Side-chain variants of a minibinder against ribonuclease VapC

Target, ribonuclease VapC from Actinomycetes: MLIVDTGPLVALLNQNDPDHESCADLLESHDGELLITPYVLTETCYLLAKYVSPDAEINLVEAISAGDLVQTTTEQDDLARMVELMKQYRGFPLGIADASVIALAERFKVSSVATLDHHHFHAITPRHTTALTLLP

Starting minibinder, 77 residues: SDDEEYLAQLYQQYHDAVMNFLEQLIEKVEELEELRRSGASKEEIARAIQEIKEVFDYSFEIFDRLQEKFEEEARRN

Predicted structure:
Amino acid sequence: MLIVDTGPLVALLNQNDPDHESCADLLESHDGELLITPYVLTETCYLLAKYVSPDAEINLVEAISAGDLVQTTTEQDDLARMVELMKQYRGFPLGIADASVIALAERFKVSSVATLDHHHFHAITPRHTTALTLLP
Amino acid sequence: SDDEEYLAQLYQQYHDAVMNFLEQLIEKVEELEELRRSGASKEEIARAIQEIKEVFDYSFEIFDRLQEKFEEEARRN
Repeated sequence: MLIVDTGPLVALLNQNDPDHESCADLLESHDGELLITPYVLTETCYLLAKYVSPDAEINLVEAISAGDLVQTTTEQDDLARMVELMKQYRGFPLGIADASVIALAERFKVSSVATLDHHHFHAITPRHTTALTLLP
Repeated sequence: SDDEEYLAQLYQQYHDAVMNFLEQLIEKVEELEELRRSGASKEEIARAIQEIKEVFDYSFEIFDRLQEKFEEEARRN
């Protein structure tokens, strides 16, 4: 399983993104489930509508409907954990979508995260493993 | 403290807005997909796409207002 952050999704759906090819190769070649949170999905929709086109965000939701991307549910324990993380990393700061990725990784015991923001994710210590594996 | 309770309420409001947005969006995209599978007219498909854009417009207004509340709280710290 691979948890996917906002950056790679935007890059995948915007052919003009300088990271498009690397993110497309990563996500299209992954042999397993690609997981996203509701907060990542929402943030990606916002960015695609604002900077790419409304059609790109419709394509994203269609990929979820087809099962190419798996939208996970957010449990009450995930919300509590996200608040803890955002308080712990307040000076960073840690955004709500990034906090949701970490909470999901902890609940599912997944160590692999697709993100373009390696600097921010390297600074965070998840509770289920010593470090996240950041891709690409 | 009262600040911690306010922040928790603000995060809960944001969560509720996200879940409502996604519920409406998924429903509208499923309708669009059914129209495409059934061979609906270009006009029907265009209207379904417009309904999806209306969900975005409504929800992004709500997200903008919540962002303002988060920014106000940051200034008060």

The modelled site on VapC was mostly helical. It included hydrophobic residues such as P38, L41, I58, V61, I64, L79, M82, V83, M86 and I96, the tyrosines Y39 and Y46, acidic E57 and E62, and basic K50, K87 and R90. All structures and outcomes described here were computed, and none was measured.

Each mutant was made from, and compared with, the best design so far, called the baseline. The first baseline was the starting binder, whose two helices could not be placed reliably on the target. Mutations always refer to the binder.

With I26L in helix 1, the target was predicted to be engaged about as well as by the baseline. L26 only grazed target V61 and Q71, so rebranching a side chain of the same size apparently added little packing. The mutation was not kept.

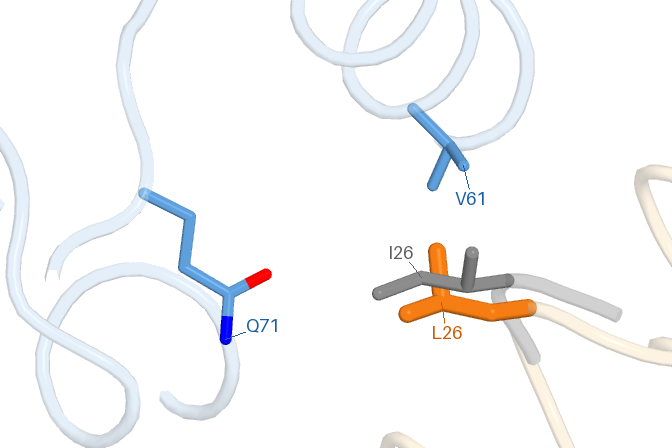
I26L, with the old side chain in gray, the new one in orange, and target V61 and Q71 in blue. Here and below, any dashes link polar atoms that lie close in one sampled model; the description keeps to bonds found in a majority of the models.

I52Q in helix 2 made the binder neither tighter nor looser in the prediction. A polar amide replaced a hydrophobic side chain, but the binding mode stayed unresolved and the baseline was retained.

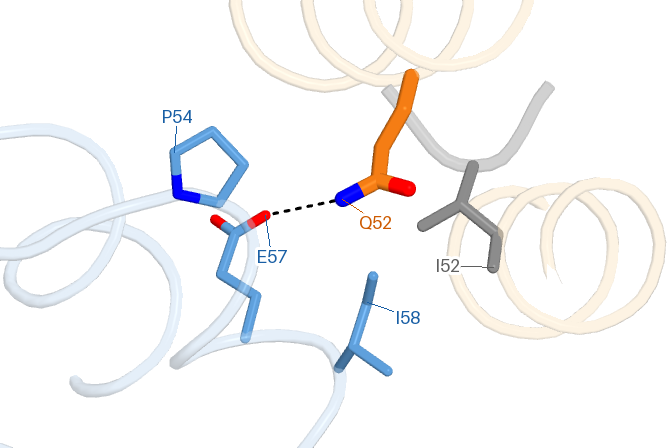
I52Q with target P54, E57 and I58.

F21H and L22I in helix 1, together with F60M in helix 2, were expected to leave affinity intact. Two phenyl rings gave way to a polar ring and a flexible thioether, and a leucine to its isomer. No dependable contacts emerged, and the set was dropped.

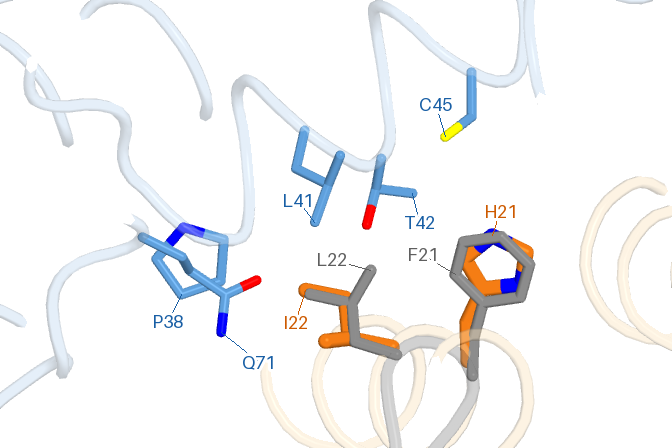
L22I and F21H with target P38, L41, T42, C45 and Q71.

After F60W, the modelled binder held the target about as tightly as the baseline did. The larger ring on helix 2 did not settle the binder's position, and F60 stayed.

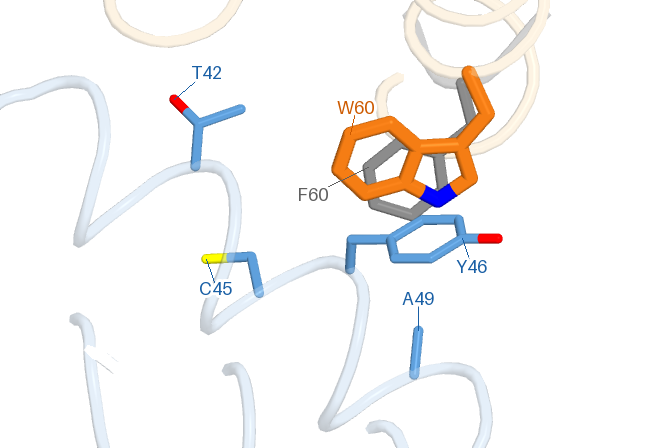
F60W with target T42, C45, Y46 and A49.

For E30T in helix 1, predicted binding was essentially unchanged. The mutation removed a negative charge, but T30 made no lasting contact with the target, which may explain its neutrality. It was not carried forward.

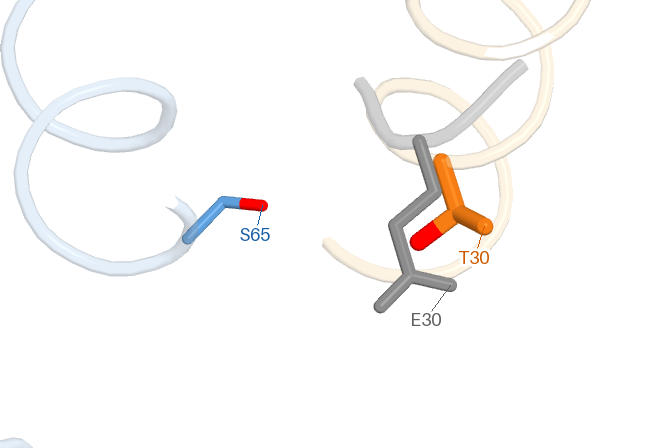
E30T with target S65.

In silico, the affinity of the Q12E mutant was on par with the baseline. The added carboxylate on helix 1 found no consistent partner on the target, and Q12 was retained.

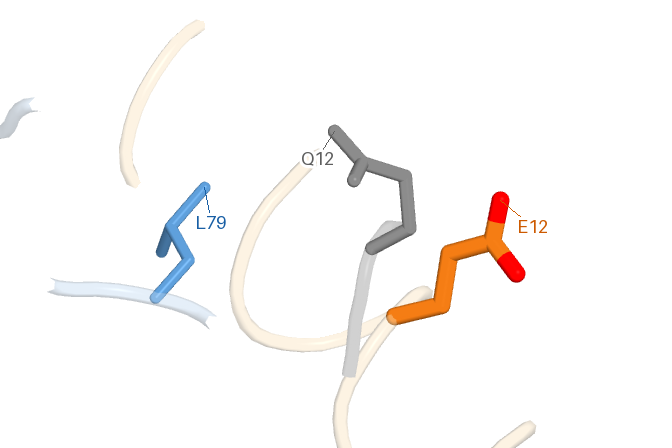
Q12E with target L79.

With L22Q and R36Y in helix 1 and K53V in helix 2, the target was predicted to be engaged worse than by the baseline. The set made a hydrophobic position polar and removed two positive charges. Without a reliable complex, the loss could not be traced to any contact or single mutation, and all three were discarded.

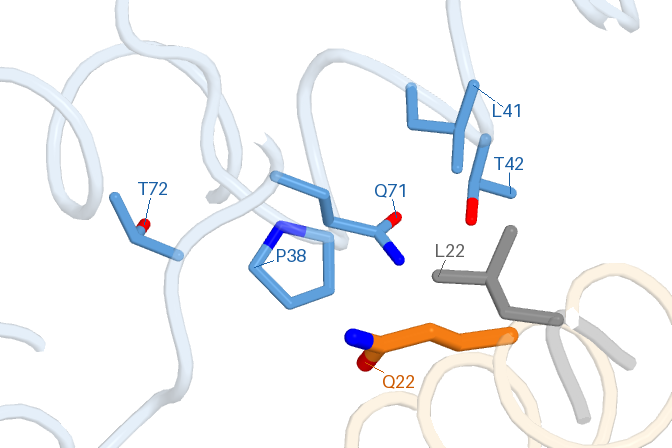
L22Q with target P38, L41, T42, Q71 and T72.

I52L left the binder neither tighter nor looser by computation. Like glutamine before it, leucine at this helix 2 position gave no defined interface, so neither a polar nor a conservative replacement displaced I52.

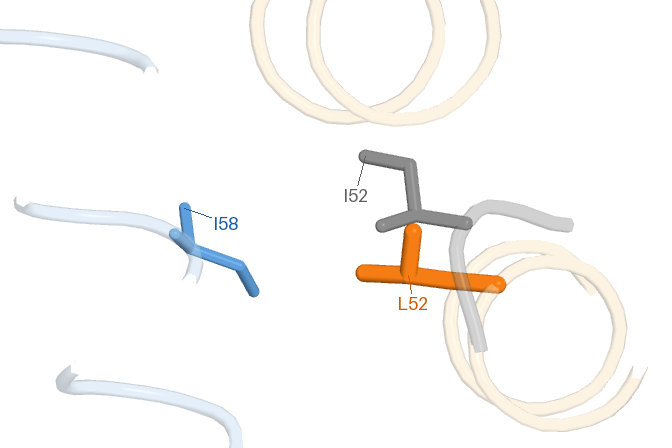
I52L with target I58.

Y14T in helix 1 was expected to preserve the baseline's affinity. Threonine kept a hydroxyl but gave up the aromatic ring. The binder's placement remained uncertain, and the mutation was set aside.

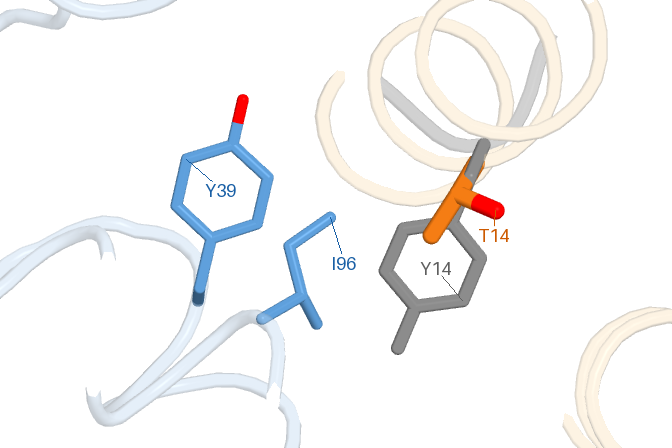
Y14T with target Y39 and I96.

After V18I, the binder was predicted to hold the target about as tightly as before. One extra methylene on helix 1 did not establish a clear binding mode, and V18 stayed.

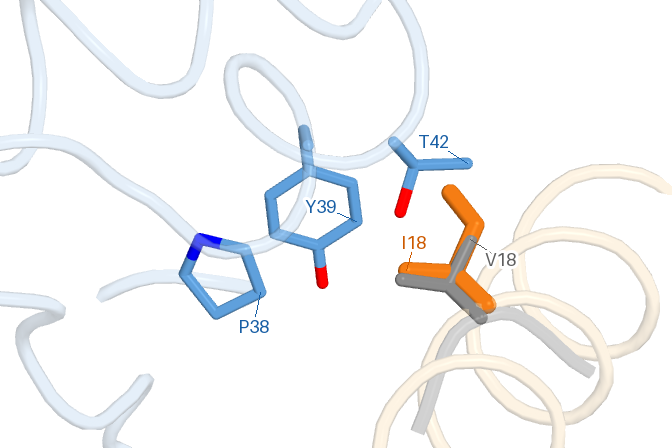
V18I with target P38, Y39 and T42.

For Y14F, computed binding persisted at the baseline level. This mutation complemented Y14T by keeping the ring and removing the hydroxyl. It likewise left the interface undefined and was not adopted.

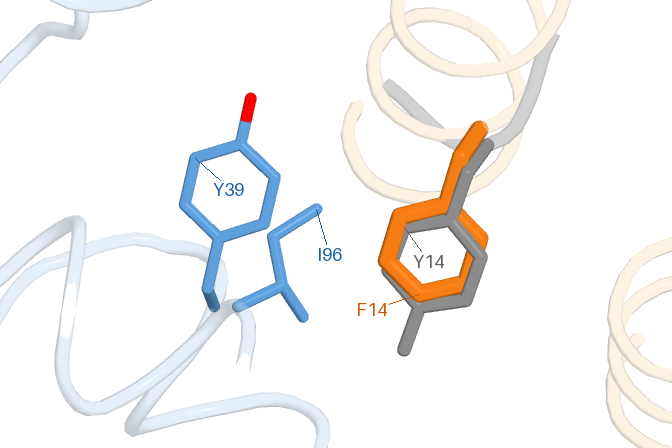
Y14F with target Y39 and I96.

In silico, the I26V mutant roughly matched the baseline in affinity. Shortening the branched side chain on helix 1 yielded no trustworthy contacts, and the baseline stood.

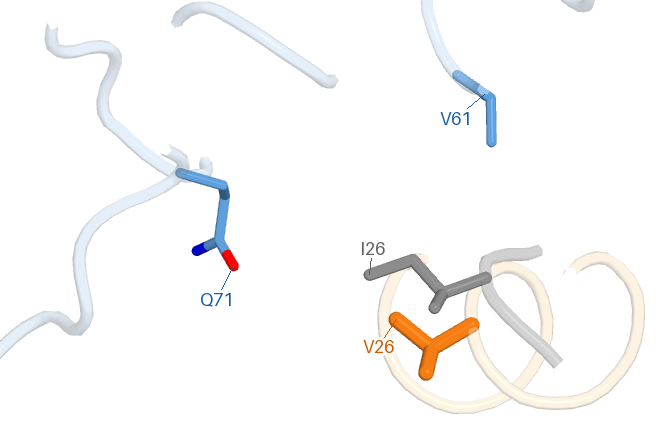
I26V with target V61 and Q71.

With L7F, V18L and F21D in helix 1, the target was predicted to be engaged as well as by the baseline. Here the binder could be placed: F7 rested against target V83 and L18 against target Y39 and T42, while D21 had no stable partner. The new packing may have been offset by exchanging a phenyl ring for a charge, but the effects were not separated. The set was not kept.

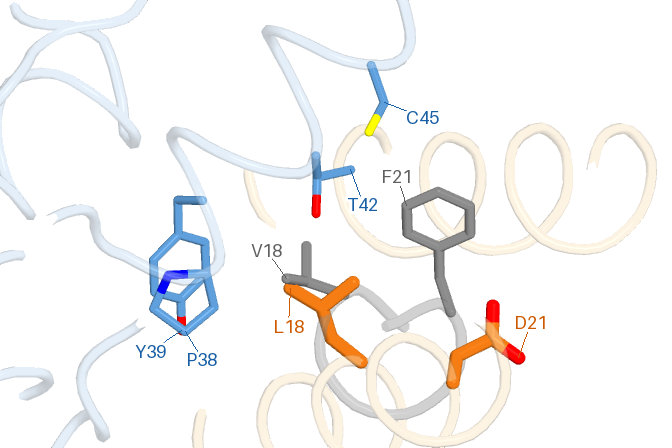
V18L and F21D with target P38, Y39, T42 and C45.

L22M in helix 1, with F56Y and F60L in helix 2, made for a looser binder in the prediction. The changes were chemically modest: a more flexible chain, an added hydroxyl, and an aliphatic group in place of a ring. The model was too uncertain to explain the decline, and the baseline was retained.

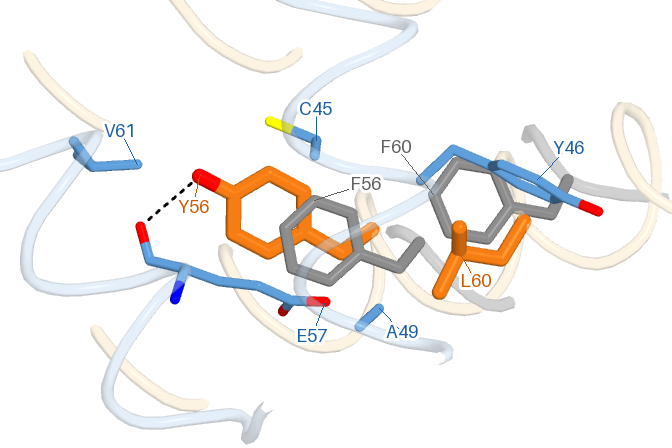
F56Y and F60L with target C45, Y46, A49, E57 and V61.

Y14F, H15R and V18R in helix 1 were together expected to lower affinity. Because Y14F alone had been neutral, one or both arginines were the likelier cause, perhaps because long, charged side chains suited a largely hydrophobic surface poorly. No reliable contacts were available to test this inference, and the set was dropped.

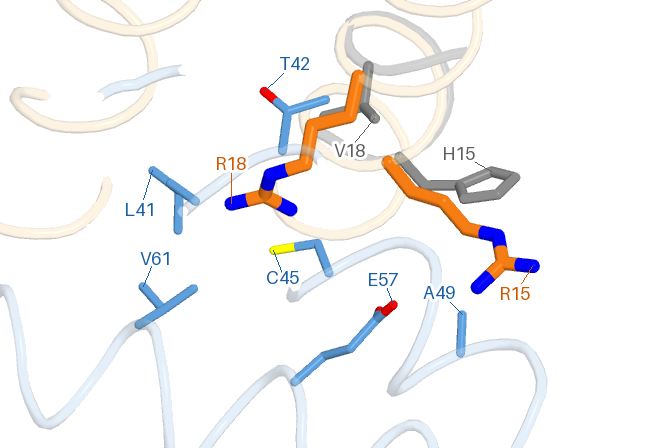
V18R and H15R, with the old binder laid onto the new pose, and target L41, T42, C45, A49, E57 and V61.

After Y14M, the modelled hold on the target was about as tight as the baseline's. A flexible, nonpolar side chain did no more to fix the binder in place than threonine or phenylalanine had, and Y14 remained.

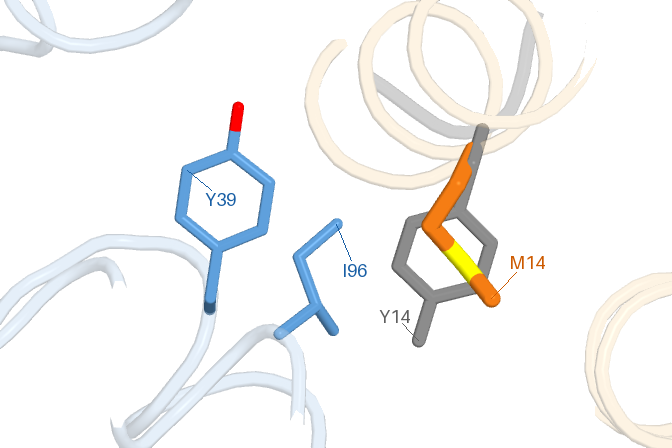
Y14M with target Y39 and I96.

For I26F, predicted binding improved greatly. The previously unsettled binder took up a defined position, with F26 on helix 1 nestled against target L41, V61 and I64. Leucine at this position had only brushed the target, and valine had given no gain. The larger, flat ring therefore probably reached a hydrophobic patch that the smaller aliphatic side chains could not fill. This mutant became the baseline.

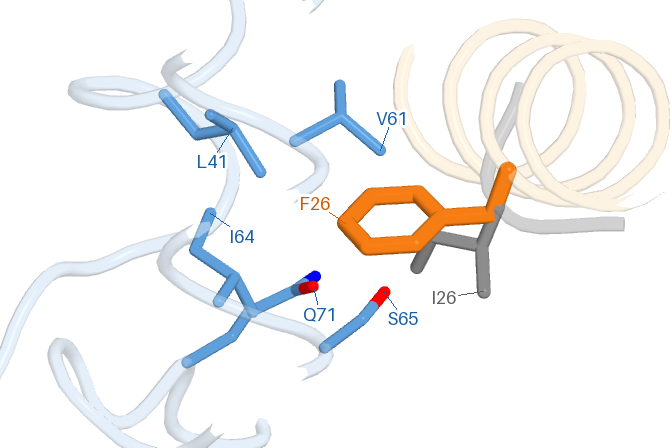
I26F with target L41, V61, I64, S65 and Q71.

In silico, adding Y11L in helix 1 improved affinity over the I26F baseline. Y11 had lain against target V83, M86 and I96. L11 kept V83 and I96, lost M86, and gained L79 and M82. Elsewhere, binder L7 now met target V83 and M86, and binder F70 also reached M86. These target side chains are all nonpolar, so a compact leucine plausibly fitted them better than a bulky, hydroxyl-bearing ring and let its neighbours close in. Y11L was carried forward with I26F.

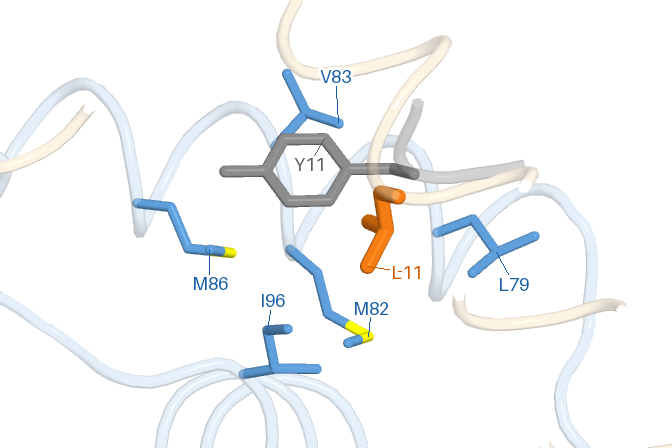
Y11L with target L79, M82, V83, M86 and I96.

With E33Q in helix 1 and F56N and E73W in helix 2, the target was predicted to be engaged better than by the Y11L/I26F baseline. Binder E33 had sat close to the like charge of target E62, and Q33 kept that packing, presumably without the repulsion. F56 had lain against target C45, A49 and E57, whereas N56 traded this packing for a hydrogen bond to E57. E73 had formed a salt bridge with target R90, while W73 leaned on K87 and R90 and made a backbone hydrogen bond with R90.

Elsewhere, binder D3 gained a salt bridge with target R90, and binder L25 and F60 gained packing against target E57 and A49, respectively. Neutral amides plausibly suited the acidic part of the site, and an indole the long side chains of its basic part. None of the three mutations was tested alone, so the gain belonged to the set, which was kept whole.

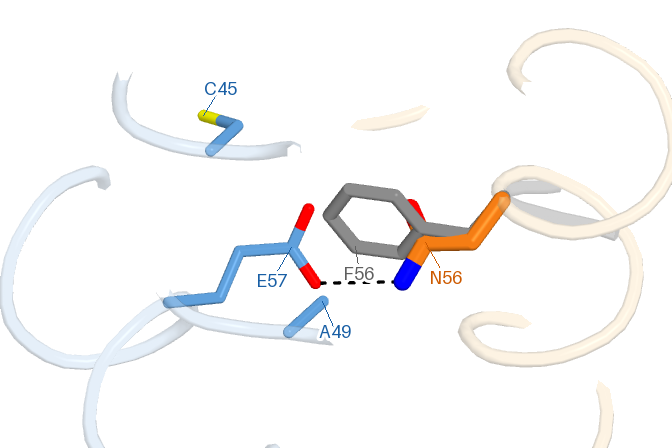
F56N with target C45, A49 and E57.

The best design overall carried Y11L, I26F, E33Q, F56N and E73W. It was predicted to bind far better than the starting binder, and its interface was modelled with confidence.

Final sequence: SDDEEYLAQLLQQYHDAVMNFLEQLFEKVEELQELRRSGASKEEIARAIQEIKEVNDYSFEIFDRLQEKFEEWARRN

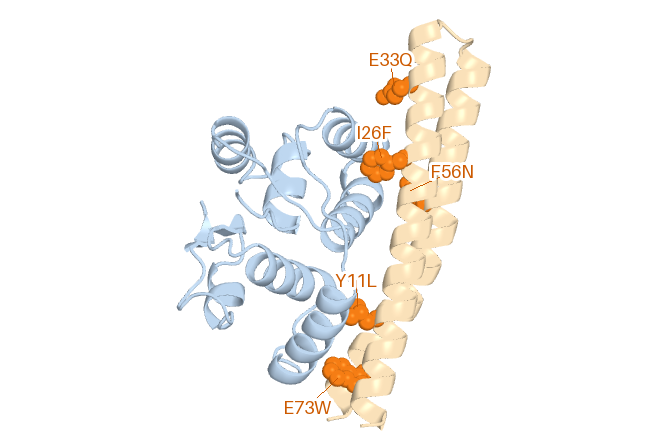
The whole final complex, with the target in pale blue, the binder in pale orange, and side chains that differ from the start as orange spheres.

The predictions favored a mainly hydrophobic face along helix 1. The clearest preferences, each isolated by a single mutation, were phenylalanine at binder position 26, against target L41, V61 and I64, and leucine at position 11, against target L79, M82 and I96. Between them, binder Y14, V18, M19, F21 and L22 covered the target stretch from P38 to C45, and binder H15 hydrogen-bonded to target Y39. Binder L7 extended the face toward target V83 and M86, and binder L25, V29 and L32 toward target I58 and V61. From helix 2, I52, F60, F63 and F70 added nonpolar packing, and D64 hydrogen-bonded to target Y46.

Around this core, the favored design placed neutral amides at positions 33 and 56, facing target E62 and E57, and acidic D3 and E4 with aromatic W73 at target K87 and R90. The evidence for positions 33, 56 and 73 was joint only.

The predictions argued against smaller aliphatic residues at position 26, tyrosine at 11 and, less certainly, a negative charge beside target E62. They also disfavored the combinations containing arginines at 15 and 18, L22Q with R36Y and K53V, and L22M with F56Y and F60L. The neutral mutations were all made in a binder with no settled position, so they did not show that the same changes would be tolerated in the final interface.